# Nanobody mutations against an ASCH domain protein

The target was an ASCH domain protein from Actinomycetes.

Target sequence: MQTIGFHPDYLEPVRAGTKVTTVRYREDMVVGPAELVFDTQPTIALTGEVTGVRRTRLDELTDADARADGFADRDALIERLRTVHYPDLPDDADVTVVYFRADGPA

Starting nanobody, numbered sequentially: EVQLVESGGGLVQPGGSLRLSCTTSTSFSNIEFMGWYRQAPGKQRELVASIFSERDADYADSMKGRFTISRDNARNTVFLEMNNLTTEDTAVYYCNAFVREEGGPIPLYWGQGTQVTVSS

Predicted complex (target, then binder):
Amino acid sequence: MQTIGFHPDYLEPVRAGTKVTTVRYREDMVVGPAELVFDTQPTIALTGEVTGVRRTRLDELTDADARADGFADRDALIERLRTVHYPDLPDDADVTVVYFRADGPA
Amino acid sequence: EVQLVESGGGLVQPGGSLRLSCTTSTSFSNIEFMGWYRQAPGKQRELVASIFSERDADYADSMKGRFTISRDNARNTVFLEMNNLTTEDTAVYYCNAFVREEGGPIPLYWGQGTQVTVSS
């Protein structure tokens, strides 16, 4: 079973249903069961599922993509990706939008 | 609020084909994406296919080559074409959708399901 790793900041948005995607660079995911692992102290794991995988470019992400990722707009998402996750992320990077559901909050 | 209604299930002989439909009560402009799942008796529900746009879809590995997901935005309908069916495809088939709502949440809605039975 594949694992999706998350920064601790994303635990609450994932539980609340306001984050249902994650954007990945140089990482493969497949549709199917997944363990969602948050780098909290201690580590929290949720069971879940990758429901879809869309390959696109960073410069083609939209405000709607950002909102599904839990950000107000495209610029906020890209800034977060570059400051926290991928400091050398090119504008034309091939990225994967991974759609998921988490077992948890109704 | 949002309702998903599956149809097109039924009894079919092995080797046969079926086309399932799922109609939504909201415009596809509000939908993040949709998928098809199935659940056989005594088994866990499993993903069959998901769709992001008319030509952008993904499939569970075991379904590749036999099943095709597609959508008709004008009719708010997603389809699952199932070919070369076997008794192992017998299940209740469900559609679902992540729907964007004002204020940020993207809730997941499920249909009621349609029975597919493959039997000689």
């Amino acid at each position: 079973m594949q694992t999706i790793g998350f920064h601790p900041d994303y635990l609450e948005p994932v539980r609340a249903g306001t984050k249902v995607t994650t954007v990945r660079y140089r990482e493969d995911m497949v549709v199917g069961p997944a363990e969602l692992v948050f780098d909290t102290q201690p580590t929290i794991a949720l069971t879940g599922e990758v429901t879809g995988v869309r390959r696109t470019r960073l410069d083609e992400l939209t405000d709607a993509d950002a909102r599904a990722d839990g950000f107000a707009d495209r610029d906020a998402l890209i800034e977060r990706l570059r400051t926290v996750h991928y400091p050398d992320l090119p504008d034309d990077a091939d990225v994967t939008v991974v759609y998921f559901r988490a077992d948890g909050p109704a | 609020e949002v309702q998903l209604v599956e149809s097109g299930g039924g009894l079919v002989q092995p080797g046969g084909s079926l086309r399932l439909s799922c109609t939504t009560s909201t415009s596809f402009s509000n939908i993040e994406f949709m998928g098809w799942y199935r659940q056989a008796p005594g088994k866990q529900r499993e993903l069959v296919a998901s769709i992001f746009s008319e030509r952008d879809a993904d499939y569970a590995d075991s379904m590749k080559g036999r099943f095709t997901i597609s959508r008709d935005n004008a009719r708010n309908t997603v389809f699952l074409e199932m070919n070369n069916l076997t008794t192992e495809d017998t299940a209740v088939y469900y559609c679902n959708a992540f729907v964007r709502e004002e204020g940020g949440p993207i809730p997941l809605y499920w249909g009621q399901g349609t029975q597919v039975t493959v039997s000689s």

All structures and effects on binding were computed rather than measured.

## Design 1: D56W and I106L

D56W with I106L was inferior by the score to the starting sequence. In CDR3, Ile106 had paired its backbone with target Gly17 and rested against target Val20 and Ala68, while Asp56 in CDR2 only grazed target Arg54. The variant could not be placed reliably, so neither mutation could be singled out.

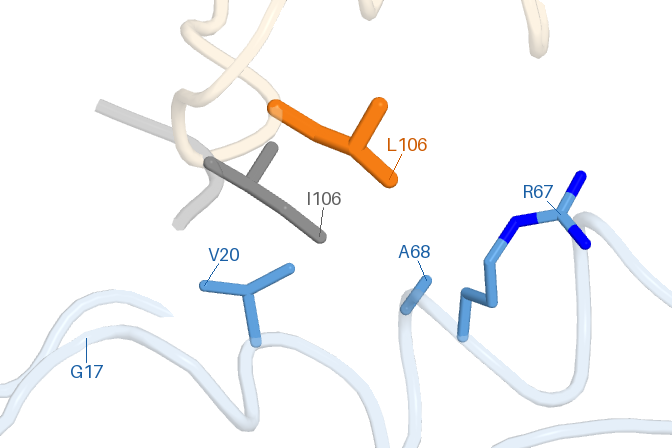
I106L (old side chain gray, new orange) with target Gly17, Val20, Arg67 and Ala68 in blue. Each close-up shows one of several predicted models, with close polar atoms joined by dashes; the text goes by what most predictions agree on, which may be fewer bonds.

## Design 2: D56Q, F98Y and I106V

Combining D56Q, F98Y and I106V also proved inferior. The binder's Phe98 had lain against target Val20 and Arg101, sharing Val20 with its own Ile106. No dependable complex emerged to explain the loss.

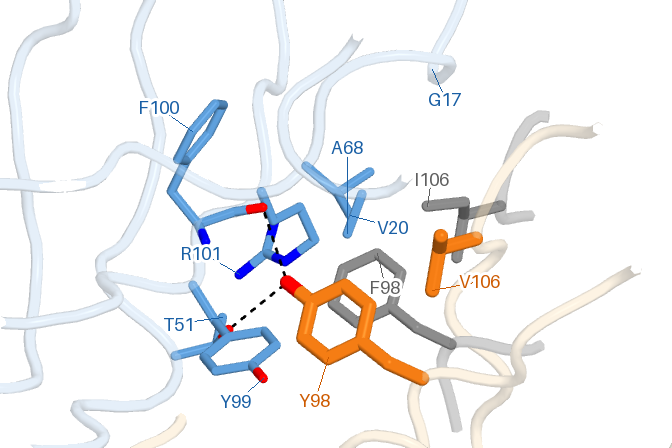
F98Y and I106V with target Gly17, Val20, Ala68 and Arg101.

## Design 3: F52L and L108I

F52L plus L108I scored as inferior. The binder's Phe52 had covered target Gly52, Val53, Arg54 and Tyr99, and its Leu108 had met target Arg101. Leucine may cover that strand surface less well than a flat ring, but the variant's placement was uncertain.

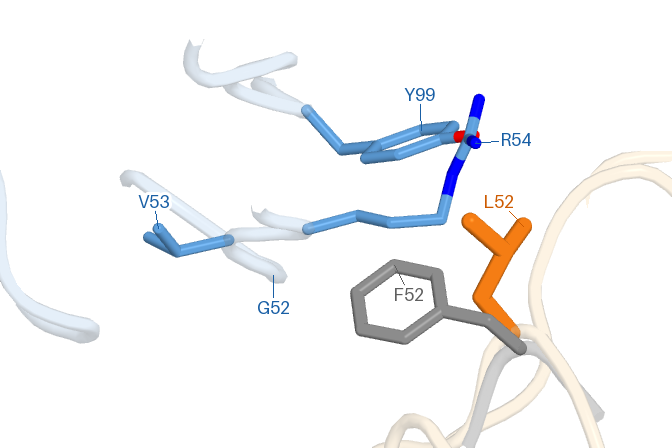
F52L laid onto the earlier pose, with target Gly52, Val53, Arg54 and Tyr99.

## Design 4: F33M and D58N

F33M with D58N was superior by the score and became the parent sequence. Met33 in CDR1 kept phenylalanine's contacts with target Thr51 and Tyr99. Asn58 in CDR2 still touched target Val31, but also reached target Gly52 and hydrogen-bonded to the Val53 backbone. An amide can donate a hydrogen bond where aspartate cannot, which may have helped, although neither mutation was tested alone.

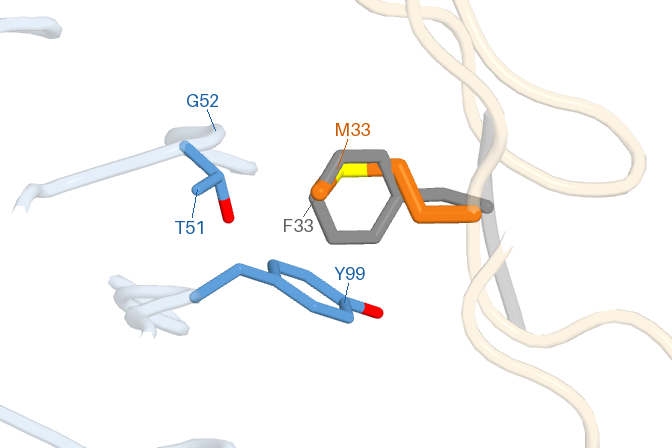
F33M with target Thr51, Gly52 and Tyr99.

## Design 5: F98Y

F98Y alone was roughly equivalent to the parent sequence and was not kept. Either ring leaned on target Val20, and the added hydroxyl found no steady partner.

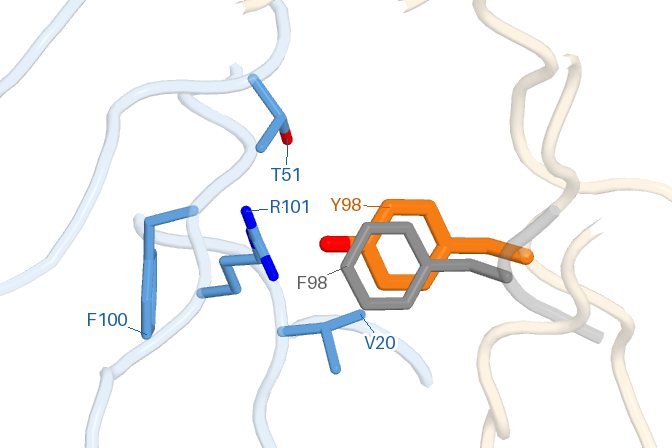
F98Y with target Val20, Thr51, Phe100 and Arg101.

## Design 6: R55Q

R55Q gave a superior design and was carried forward. Neither arginine nor glutamine at this CDR2 position touched the target consistently. Elsewhere, the binder's Phe98 gained target Thr51, while its Phe52 lost target Gly52 and Val53. These contacts did not clearly explain the gain.

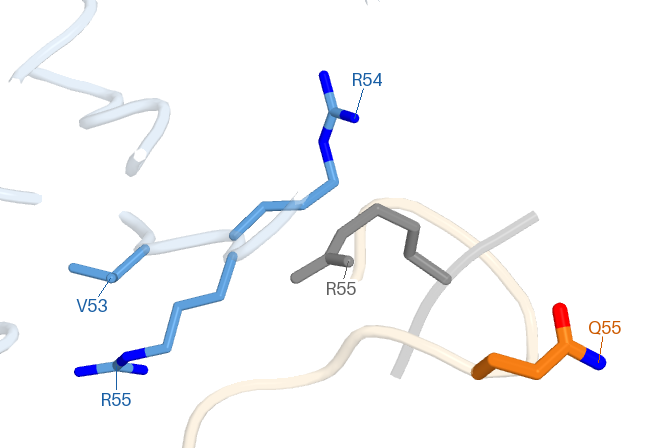
The binder's R55Q with target Val53, Arg54 and Arg55.

## Design 7: F52L, D56N and I106S

Together, F52L, D56N and I106S were far inferior by the score. The binder's Phe52 and Asp56 had both contacted target Arg54, and its Ile106 had covered target Val20 and Ala68. Shrinking two hydrophobic side chains plausibly removed useful packing, though no trustworthy complex was available to confirm it.

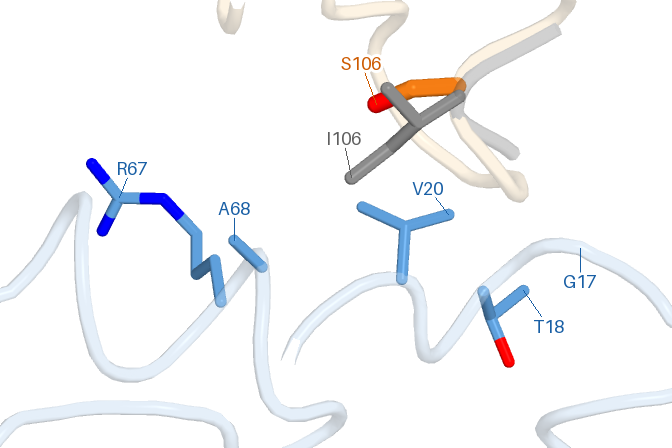
I106S laid onto the earlier pose, with target Gly17, Val20 and Ala68.

## Design 8: E32L, F98Y and L108E

The design with E32L, F98Y and L108E was superior and became the parent sequence. In CDR1, Leu32 kept target Tyr99 and lost Ala68, but removed a negative charge near target Asp65. In CDR3, Glu108 formed a salt bridge with target Arg101, which leucine had only brushed. The binder's Tyr98 now hydrogen-bonded to target Thr51 and the Phe100 backbone, and framework Tyr37 switched its hydrogen bond from target Glu49 to Arg101.

Since F98Y alone had been neutral in an earlier background, better charge matching or cooperation among the mutations may explain the gain.

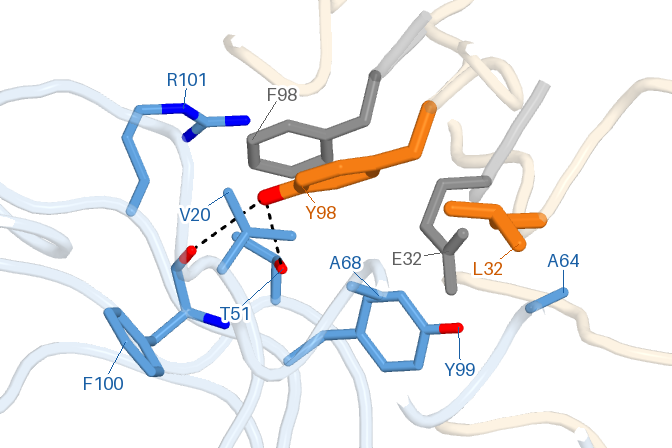
F98Y and E32L with target Val20, Thr51, Tyr99 and Phe100.

## Design 9: M33Y and Y59L

M33Y with Y59L was inferior to the new parent sequence. The binder's Tyr33 kept target Thr51 and Tyr99 and bonded to the Thr51 backbone, but lost Gly52. Its Leu59 gave up a faint contact with target Val31. Binder Asn58 and Tyr98 also lost packing, which perhaps outweighed the new bond.

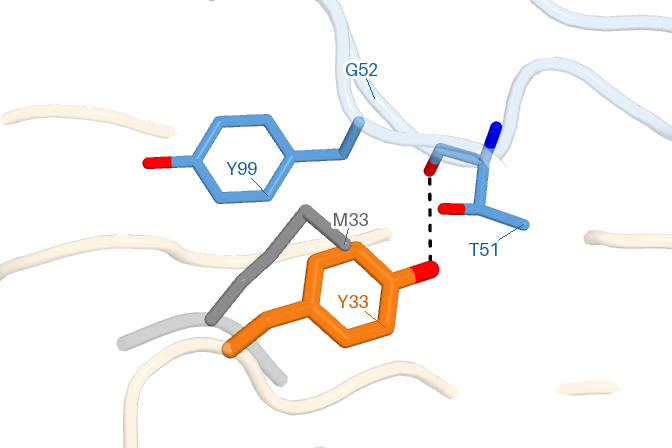
M33Y with target Thr51, Gly52 and Tyr99.

## Design 10: D56N, P105E and I106V

D56N, P105E and I106V produced a far inferior design, and the nanobody shifted on the target. Its Asn56 settled against target Arg54, but its Glu105 only skimmed the target loop where proline had rested on Thr18. The shorter Val106 kept the backbone bond to target Gly17 without reaching Ala68, suggesting a looser CDR3 fit.

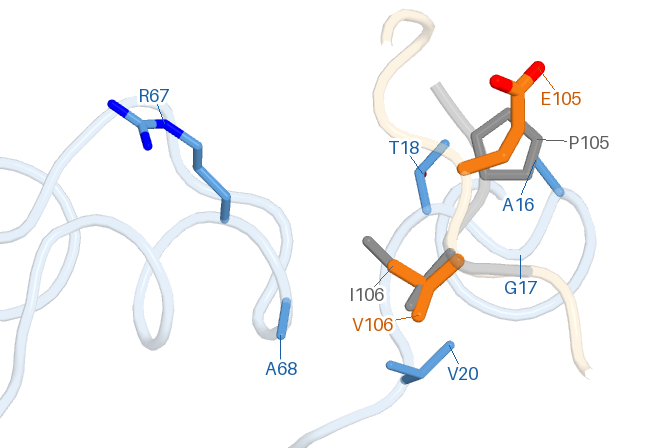
I106V and P105E with target Gly17, Thr18, Val20 and Ala68.

## Design 11: D56Y

By the score, D56Y alone was inferior. Aspartate had scarcely touched target Val53 and Arg54, whereas tyrosine lay against target Arg54 and Arg55 and bonded to the latter's backbone. The added contacts left the decline unexplained.

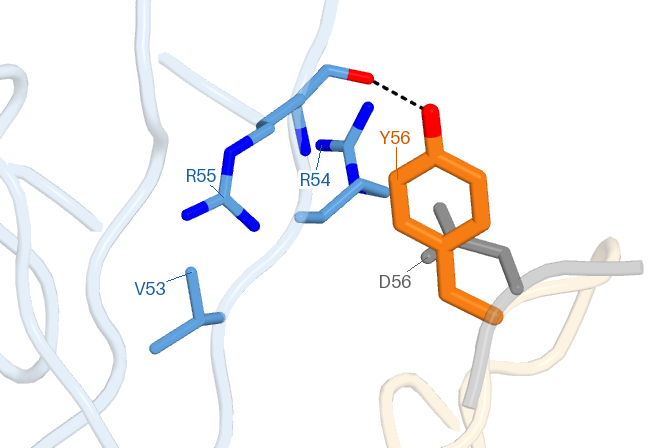
D56Y with target Val53, Arg54 and Arg55.

## Design 12: Y59N and E108M

Y59N with E108M was far inferior. The binder's Asn59 made no lasting contact, and its Met108 gave up the salt bridge to target Arg101. Binder Tyr98 lost its bond to target Thr51, and framework Tyr37 returned to target Glu49. This partial reversal of design 8 suggested that the salt bridge supported the surrounding hydrogen bonds.

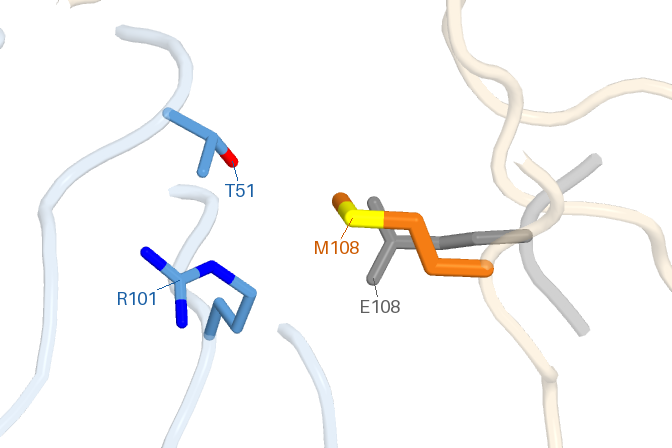
E108M with target Thr51 and Arg101.

## Design 13: N96Y and G104N

The CDR3 pair N96Y and G104N also scored as far inferior. Both positions had made only marginal contact. The new Tyr96 bonded to the backbone of target Thr51, and the new Asn104 met target Thr18. The binder's Tyr98 lost its packing against target Thr51, so crowding by a second ring was one possible cause.

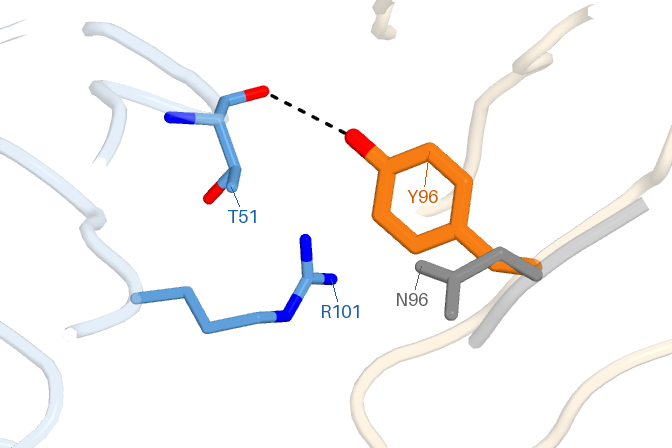
N96Y with target Thr51 and Arg101.

## Design 14: N58V and I106W

N58V plus I106W was far inferior by the score. Valine's side chain could not reproduce asparagine's hydrogen bond to target Val53, and tryptophan may have been too bulky beside target Val20 and Ala68. Without a reliable placement, both explanations remained tentative.

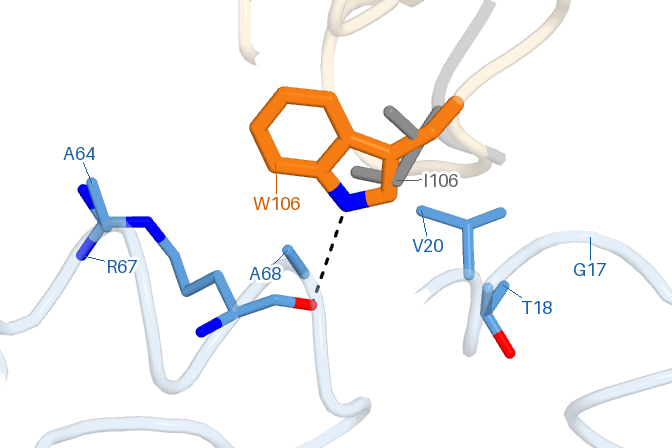
I106W with target Gly17, Val20, Arg67 and Ala68.

## Design 15: N58S and R100Y

N58S with R100Y proved superior, and both entered the parent sequence. The binder's smaller Ser58 let go of target Val31 but preserved the bond to the Val53 backbone. In CDR3, Arg100 had hardly reached target Ala64, whereas Tyr100 lay against this helix residue and bonded to its backbone. That foothold may have helped, although the two mutations were not separated.

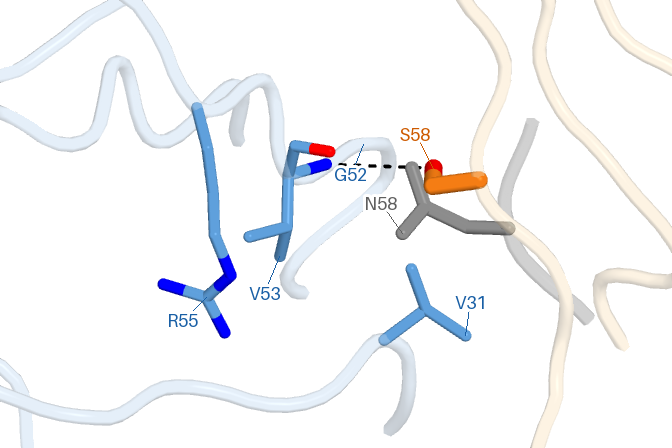
N58S with target Val31, Gly52, Val53 and Arg55.

## Design 16: F52E

F52E alone was far inferior to that parent sequence. Glutamate gained a salt bridge with target Arg54 and a hydrogen bond to Tyr99, but lost the ring's contacts with target Gly52 and Val53 and sat near the like-charged Asp65. The binder's Tyr100 also lost its bond to target Ala64. Broad nonpolar coverage apparently mattered more here than an ion pair.

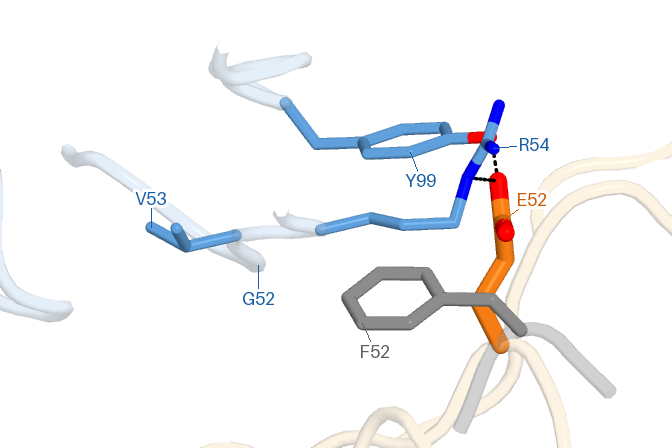
F52E with target Gly52, Val53, Arg54 and Tyr99.

## Design 17: D56S and I106L

D56S with I106L was far inferior by the score. The binder's Ser56 largely withdrew from target Arg54, while its Leu106 retained isoleucine's partners, target Gly17, Val20 and Ala68. Binder Ser58 and Pro105 lost packing against target Val53 and Thr18, respectively. These modest changes only partly explained so large a drop.

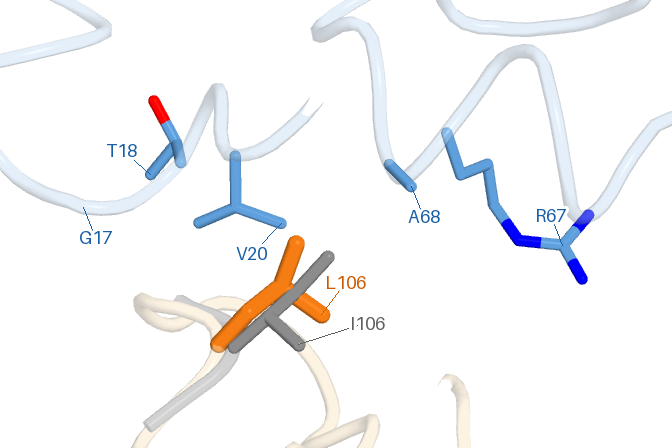
I106L with target Gly17, Thr18, Val20 and Ala68.

## The resulting sequence

Design 15 was the best overall, far superior to the start by the score, with a confidently predicted interface. It carried E32L, F33M, R55Q, D58S, F98Y, R100Y and L108E.

Final sequence: EVQLVESGGGLVQPGGSLRLSCTTSTSFSNILMMGWYRQAPGKQRELVASIFSEQDASYADSMKGRFTISRDNARNTVFLEMNNLTTEDTAVYYCNAYVYEEGGPIPEYWGQGTQVTVSS

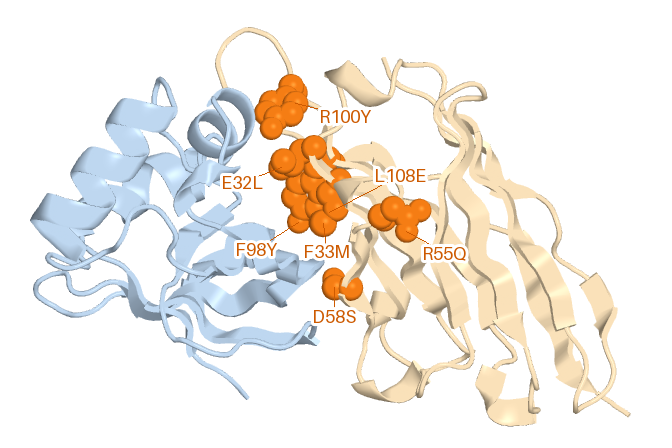
The final complex, with the target pale blue, the binder pale orange and side chains changed from the start as orange spheres.

## What the predictions favored

Along the target's strands, the predictions favored nonpolar packing combined with backbone hydrogen bonds. The binder's aromatic Phe52 covered target Gly52 to Arg54, and its Leu32 and Met33 met target Tyr99. Its small polar Ser50 and Ser58 bonded to the backbone of target Thr51 and Val53, with framework Leu47 against target Val31 and Thr51.

In CDR3, they favored an acid at 108 facing target Arg101, which framework Tyr37 also engaged, and tyrosines at 98 and 100 that could both pack and hydrogen-bond. The binder's Pro105 and Ile106 fitted the target loop from Gly17 to Val20. Every design replacing Ile106 was inferior, although each carried other mutations too.

The predictions argued against acids near target Asp65, as at binder positions 32 and 52. Designs that replaced the binder's Asp56, removed its charge at 108, or put tyrosine at 33 or 96 also fared worse, several despite gaining hydrogen bonds.